Student: An aspartate on the DUF5318 domain-containing protein from Acidithrix sits against the CDR3 loop of a designed nanobody. The target sequence is: MERQSKIDISGVNERTVDFVLARRALLRAFGRGEVLKTEICDAQPELMRAALNLGKPKSSICPICRDTKLVSVYFAFGPKLPAHGRCLNSESEIDSILSRHIDAKVYEVEVCLNCKWNHLDRLLAPFVFGEESA

The starting nanobody is: EVQLQESGGGLVQAGGSLRLSCAASGRTVIIAFMGWFRQAPGKEREFVAEILLGVGPTYYADSVKGRFTISRDNAKNTVYLQMNSLKPEDTAVYYCAAPRNPFSANRYWGQGTQVTVSS

In silico complex, binder last:
Amino acid sequence: MERQSKIDISGVNERTVDFVLARRALLRAFGRGEVLKTEICDAQPELMRAALNLGKPKSSICPICRDTKLVSVYFAFGPKLPAHGRCLNSESEIDSILSRHIDAKVYEVEVCLNCKWNHLDRLLAPFVFGEESA
Amino acid sequence: EVQLQESGGGLVQAGGSLRLSCAASGRTVIIAFMGWFRQAPGKEREFVAEILLGVGPTYYADSVKGRFTISRDNAKNTVYLQMNSLKPEDTAVYYCAAPRNPFSANRYWGQGTQVTVSS
Repeated sequence: MERQSKIDISGVNERTVDFVLARRALLRAFGRGEVLKTEICDAQPELMRAALNLGKPKSSICPICRDTKLVSVYFAFGPKLPAHGRCLNSESEIDSILSRHIDAKVYEVEVCLNCKWNHLDRLLAPFVFGEESA
Repeated sequence: EVQLQESGGGLVQAGGSLRLSCAASGRTVIIAFMGWFRQAPGKEREFVAEILLGVGPTYYADSVKGRFTISRDNAKNTVYLQMNSLKPEDTAVYYCAAPRNPFSANRYWGQGTQVTVSS
């Protein structure tokens, strides 16, 4: 059974991936000293610019520096979209991309403007999950 | 550190098939995606396929969709790229990549494996 999201995006059924478990595992590994801060506080310059200019405030605080509220940014990828992704500014843009491009995907990314922590929160895509076994 | 080791490249006739492998070792908890990029001479490196580890969604470039299949073996931290119906245009050095996510600066790359498709 696929995980269900509370995303209010028209035309996107239940094809959402939630990264809560992956985020938790990574932060536990960081707390045990198995992962370095420099390995996870590594947002690309493009992501930092998008977070600064278009970031939407979250209520949660950065799990690394514990001092700064996180922001969310949204990036669309797909066959007819730029290779480095298109940063989206509104829910209507997200709806438009996903309704018009069956192979498009939208990443919701949390970012800390202070320490450059970043992690995927959700992946929104009108696609069928699949795994090809070897 | 995460280390990636590619294998399976070679010379193949057009219409043929080839299977690439990429094995990850080291601190693999920090990677969430594994995938393949390729670079032909004189061109920029381009995305080919990726798989989200754990959950399993896969993504492909339009140029390979329907012909290439990415898969994983969780027991060995290994991903495969099955390449069918190969065309001369698929000739390139294929690189395994393991970004933590598409927006993180740290990426781990293999050394590349040559795939040559003759007509």

What surrounds that aspartate?

Tutor: It is target D42, in a polar patch with E39, Q44 and N118, beside a strand surface bearing F75, F77, Y107 and L120. Numbering is sequential along each chain, not by an antibody scheme. All structures here are computed, and each effect on binding comes from a calculated interface score rather than an experiment. Every step is compared with the parent, the best design so far.

Student: In CDR3, binder A105 rests on target D42, and their backbones share a hydrogen bond. What does A105H do?

Tutor: It is inferior by the score. Histidine lies against target Q44 instead, and binder F103 and N106 lose hydrogen bonds. The larger ring probably disturbs the loop's close fit.

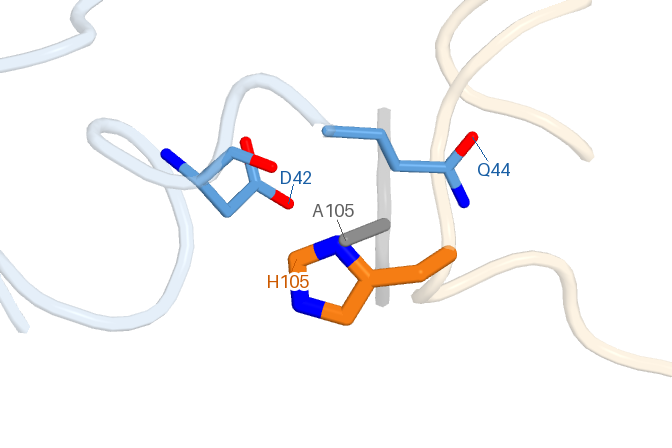
A105H near target D42 and Q44, with the old side chain gray, the new one orange and target residues blue. Dashes in these pictures mark polar contacts in a single prediction; the text goes by what most predictions agree on, which may be fewer bonds.

Student: Binder R100 forms a salt bridge with target D42 and hydrogen bonds with N118 and the backbone of E39 and I40. And R100W?

Tutor: The score rates it far inferior, and no reliable binding pose emerges. Tryptophan presumably cannot replace arginine's charge and spread of hydrogen-bond donors.

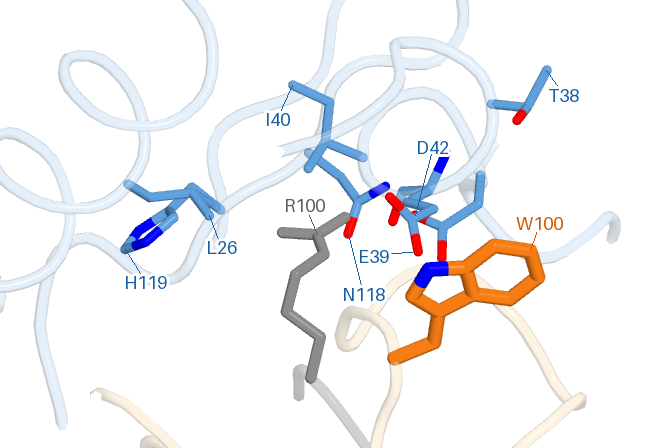
R100W overlaid on the parent's pose, near target E39, I40, D42 and N118.

Student: What about R100G/S104G, which also replaces a serine whose backbone bonds to target Q44?

Tutor: This pair is far inferior, with no dependable pose. Losing arginine may be enough, though the glycines could also loosen CDR3.

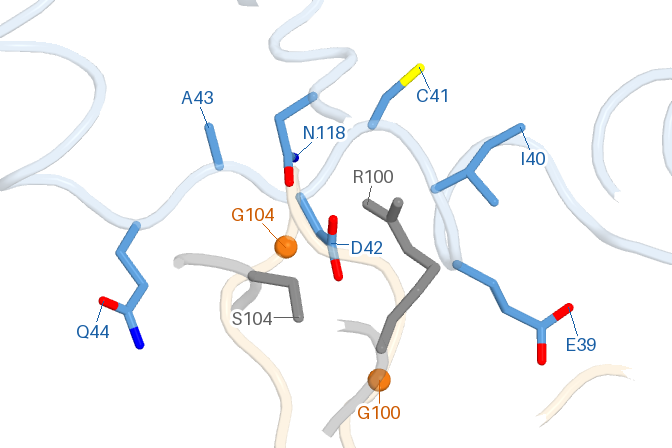
R100G/S104G overlaid on the parent's pose, near target D42, Q44 and N118.

Student: In CDR1, binder I30 touches target L26 and V35. How does I30L fare?

Tutor: It is superior by the score and becomes the parent. Leucine keeps V35 and trades L26 for E39. Elsewhere, binder P57 meets target L123, while binder E50 loses its bonds to K105 and Y107. Leucine's shape may fit better, but these mixed changes leave the cause unclear.

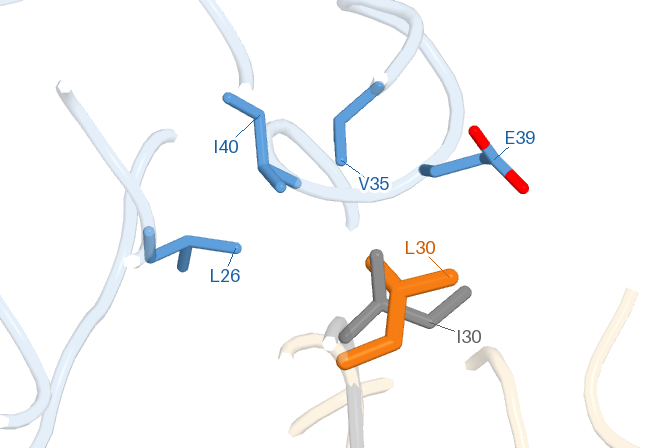
I30L beside target L26, V35 and E39.

Student: S104A/Y108L replaces the serine bonded to target Q44 and a tyrosine that now only grazes target E39. What happens?

Tutor: The result is inferior. Alanine keeps the backbone bond, while leucine finds no lasting contact. So little changes that the contacts do not explain the drop.

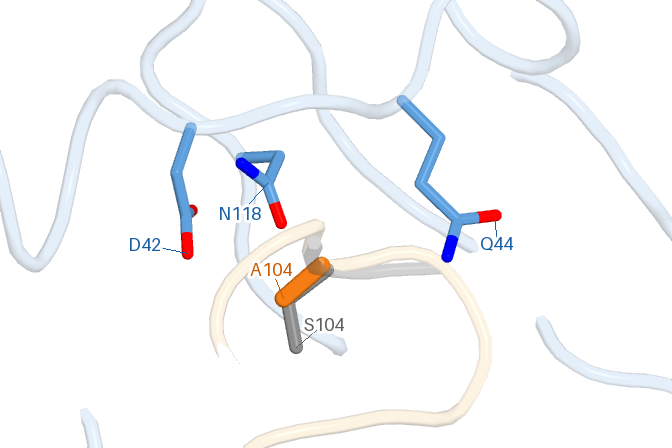
S104A near target D42, Q44 and N118.

Student: Binder N101 hydrogen-bonds to target N118 and lies against L120. What comes of N101I?

Tutor: By the score it is far inferior, and the binder cannot be placed with confidence. Isoleucine has no amide for that bond, and its branching near the backbone may crowd the loop.

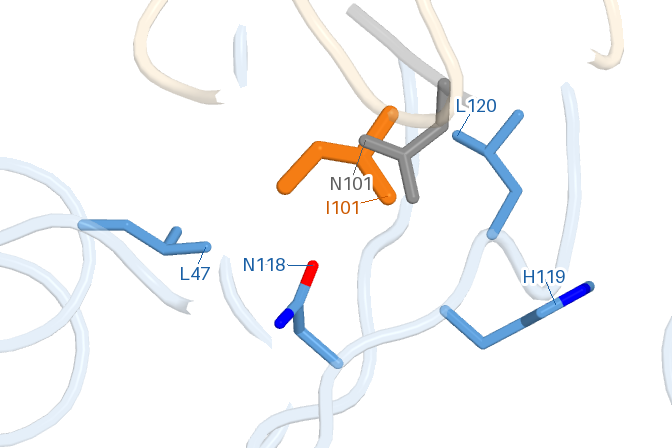
N101I near target N118, H119 and L120.

Student: Its neighbour P102 sits against target Y107. And P102I?

Tutor: That replacement is inferior. Isoleucine reaches target F75, F77, Y107 and V109, but binder F103 gives up F77, Y107 and V109. The two seem to compete for one surface, and proline's rigidity may also be missed.

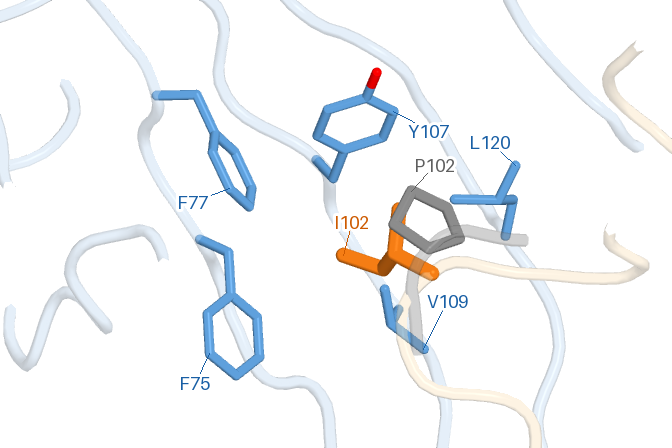
P102I among target F75, F77, Y107 and V109.

Student: L30M/N101V changes the leucine on target V35 and E39, and the asparagine on N118 and L120. How does it compare?

Tutor: It comes out far inferior, without a trustworthy pose. Valine shares isoleucine's branching and lack of an amide, so position 101 is the likelier cause, though methionine's part is unknown.

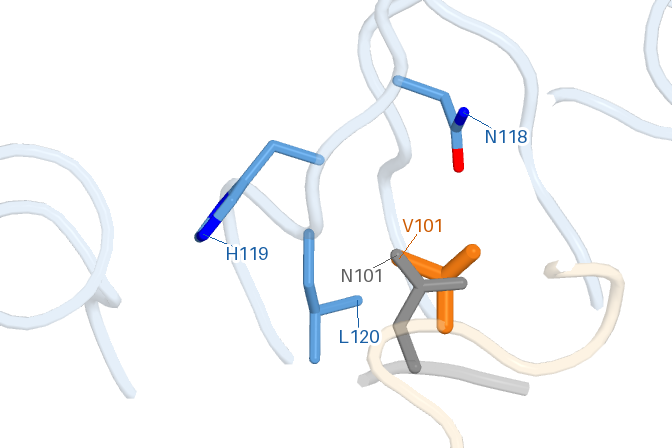
N101V near target N118, H119 and L120.

Student: Binder Y59, in CDR2, leans on target K105, and S104 still bonds to Q44. What of Y59W/S104R?

Tutor: The score finds it inferior, and the pose shifts. Tryptophan adds target L123, and arginine bonds to the backbone of A83. But binder F103 loses its Q44 bond and its hold on Y107 and L120, a cost that may outweigh those additions.

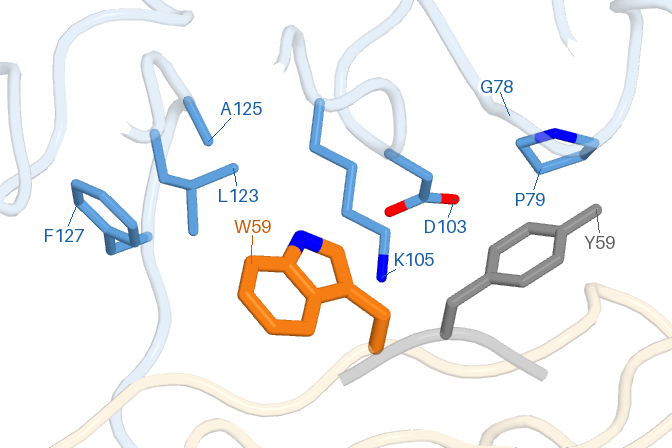
Y59W near target K105 and L123.

Student: In CDR3, N106 hydrogen-bonds to target D42 and the backbone of T38. What does N106L give?

Tutor: An inferior design. Leucine touches target E39 and keeps the backbone bond to D42, but the other hydrogen bonds go. This acidic patch seems to prefer a polar partner.

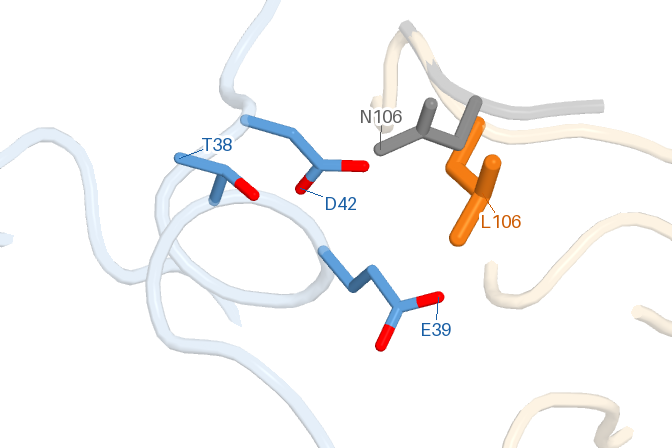
N106L beside target T38, E39 and D42.

Student: Suppose L30, on target V35 and E39, and N101, on N118 and L120, become small and polar, as L30S/N101T?

Tutor: That is far inferior by the score, and the pose is uncertain. Threonine, like valine and isoleucine, branches near the backbone and lacks an amide, so polarity alone may not suffice. Serine could contribute by giving up leucine's packing.

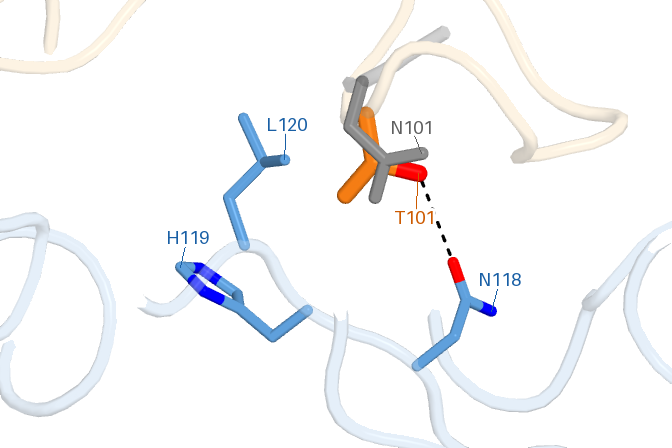
N101T near target N118, H119 and L120.

Student: Binder F33 covers target Y107 and L120, while L52 meets V17 and F19. What follows from F33A/L52S?

Tutor: The design is far inferior. Neither small side chain stays in touch with the target, and the pose moves. Lost hydrophobic cover is a plausible reason, but the replacements cannot be judged separately.

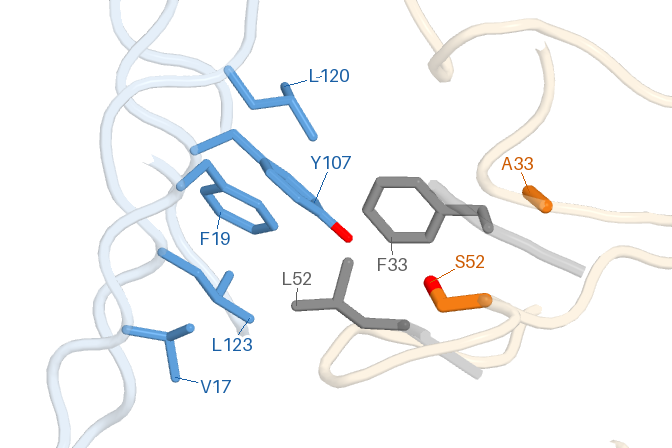
F33A/L52S near target V17, F19, Y107 and L120.

Student: L52D/V55T changes that same CDR2 leucine, along with a valine touching target V17. How does it do?

Tutor: This pair is superior and becomes the parent. Aspartate hydrogen-bonds to target Y107, while threonine spans V17, F19 and L123. Threonine apparently takes over leucine's packing as aspartate adds a polar link, though neither earns the credit alone.

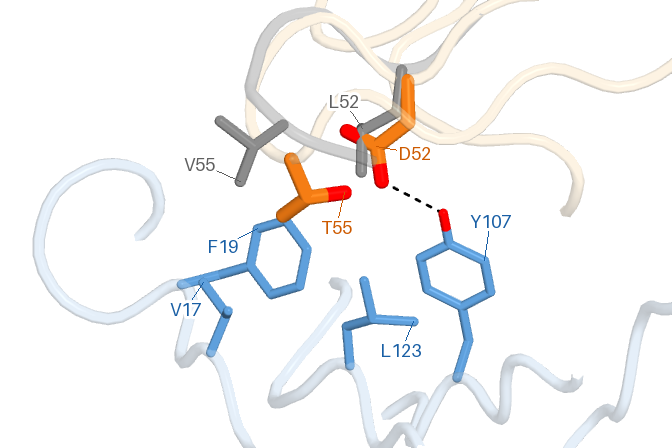
L52D/V55T near target V17, F19, Y107 and L123, with the old binder overlaid on the new pose.

Student: Neither G54 in CDR2 nor P99 in CDR3 has a lasting target contact. What about G54N/P99K?

Tutor: The score ranks it superior, so both are carried forward. Asparagine settles against target F19, while lysine makes no stable contact. Binder R100 gains target L26, P102 gains L120 and A105 bonds to D42, though binder D52 loses its packing against Y107. Added packing may help, as might a CDR3 adjustment once proline is gone.

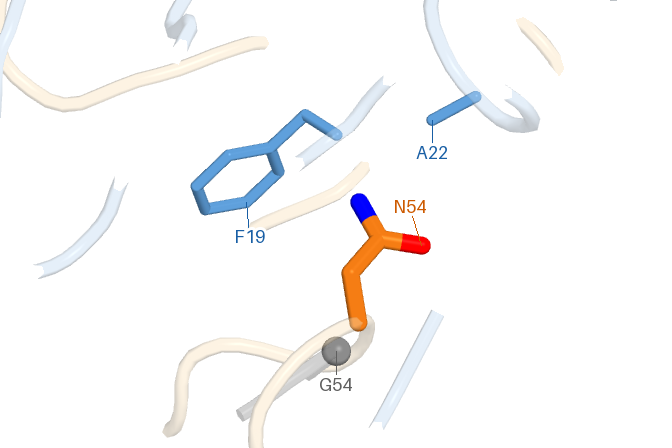
G54N near target F19 and A22.

Student: Binder S104 still has its backbone bond to target Q44. What happens with S104P?

Tutor: It is superior by the score and becomes the parent. Proline gives up that bond and nestles against target E46 and F75, while binder F47 reaches A83. Its ring may both pack and stiffen the turn. The glycine, alanine and arginine variants lacked that constraint, but each came with another replacement.

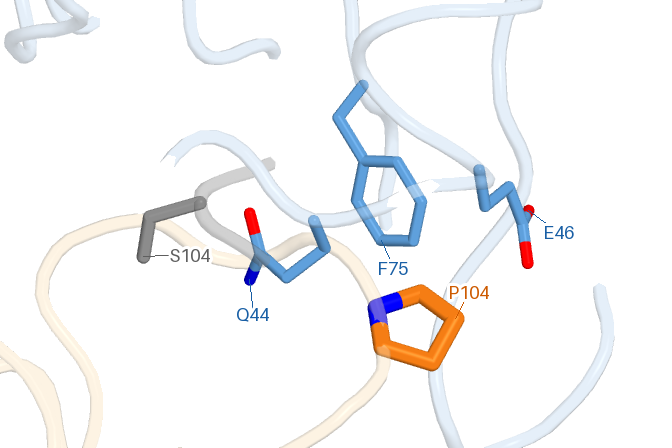
S104P near target Q44, E46 and F75, with the old binder overlaid on the new pose.

Student: In CDR1, A32 just brushes target L120, and in CDR2, T55 spans V17, F19 and L123. And A32G/T55V?

Tutor: That combination is far inferior. Glycine loses touch, valine drops L123, and binder F103 loses target A50 and V73. Glycine may loosen CDR1, or threonine's hydroxyl may matter, but the contacts hardly explain so large a fall.

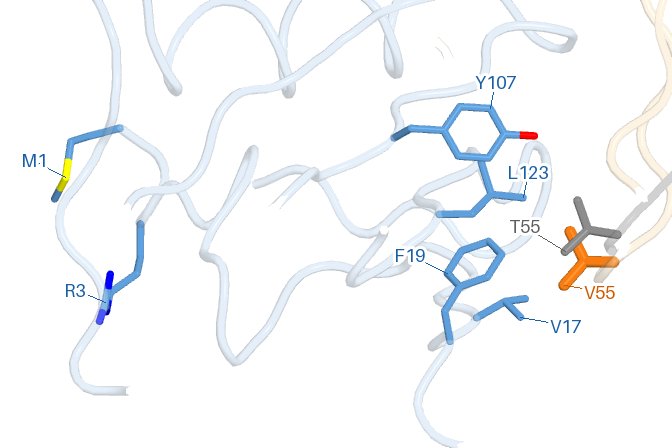
T55V near target V17, F19 and L123.

Student: Binder R100 holds target I40, D42 and N118, and P102 now lies on F75, F77, Y107 and V109. What does R100S/P102S do?

Tutor: By the score it is far inferior, leaving no credible pose. The serines remove both a salt bridge and hydrophobic packing, and either loss could be responsible.

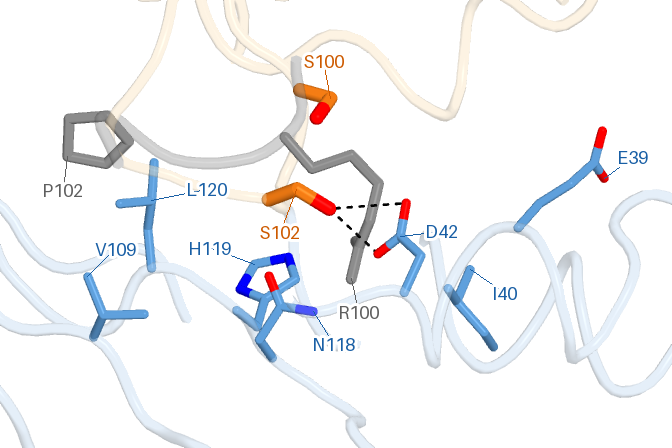
R100S/P102S overlaid on the parent's pose, near target D42, V109 and N118.

Student: Which design is best overall?

Tutor: The one carrying I30L/L52D/G54N/V55T/P99K/S104P. It is far superior to the start by the score, and its interface is predicted with confidence. Its sequence is: EVQLQESGGGLVQAGGSLRLSCAASGRTVLIAFMGWFRQAPGKEREFVAEIDLNTGPTYYADSVKGRFTISRDNAKNTVYLQMNSLKPEDTAVYYCAAKRNPFPANRYWGQGTQVTVSS

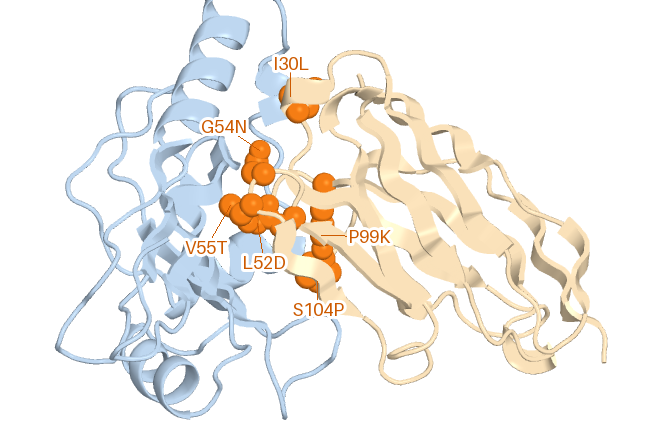
The final complex, with the target pale blue, the binder pale orange and side chains that differ from the start as orange spheres.

Student: So what does this target want from a binder?

Tutor: The predictions favor polar partners for the patch around target D42 and N118: arginine at binder position 100 and asparagine at 101. Asparagine is preferred to leucine at 106, although in the final model binder R107 holds target T38 and D42 instead.

Next door, they favor a rigid, hydrophobic CDR3 tip, with prolines at 102 and 104 flanking F103, which lies against target L47, A50, V73 and F75. In CDR1, binder L30 suits target V35, and F33 covers Y107 and L120. In CDR2, the favored set is D52 bonding to target Y107, with N54 and T55 against F19.

They argue against replacing binder R100, putting side chains branched near the backbone at 101, adding bulk at 102 or 105, or shrinking 33 and 52 together. Whether any of these designs really binds remains unknown.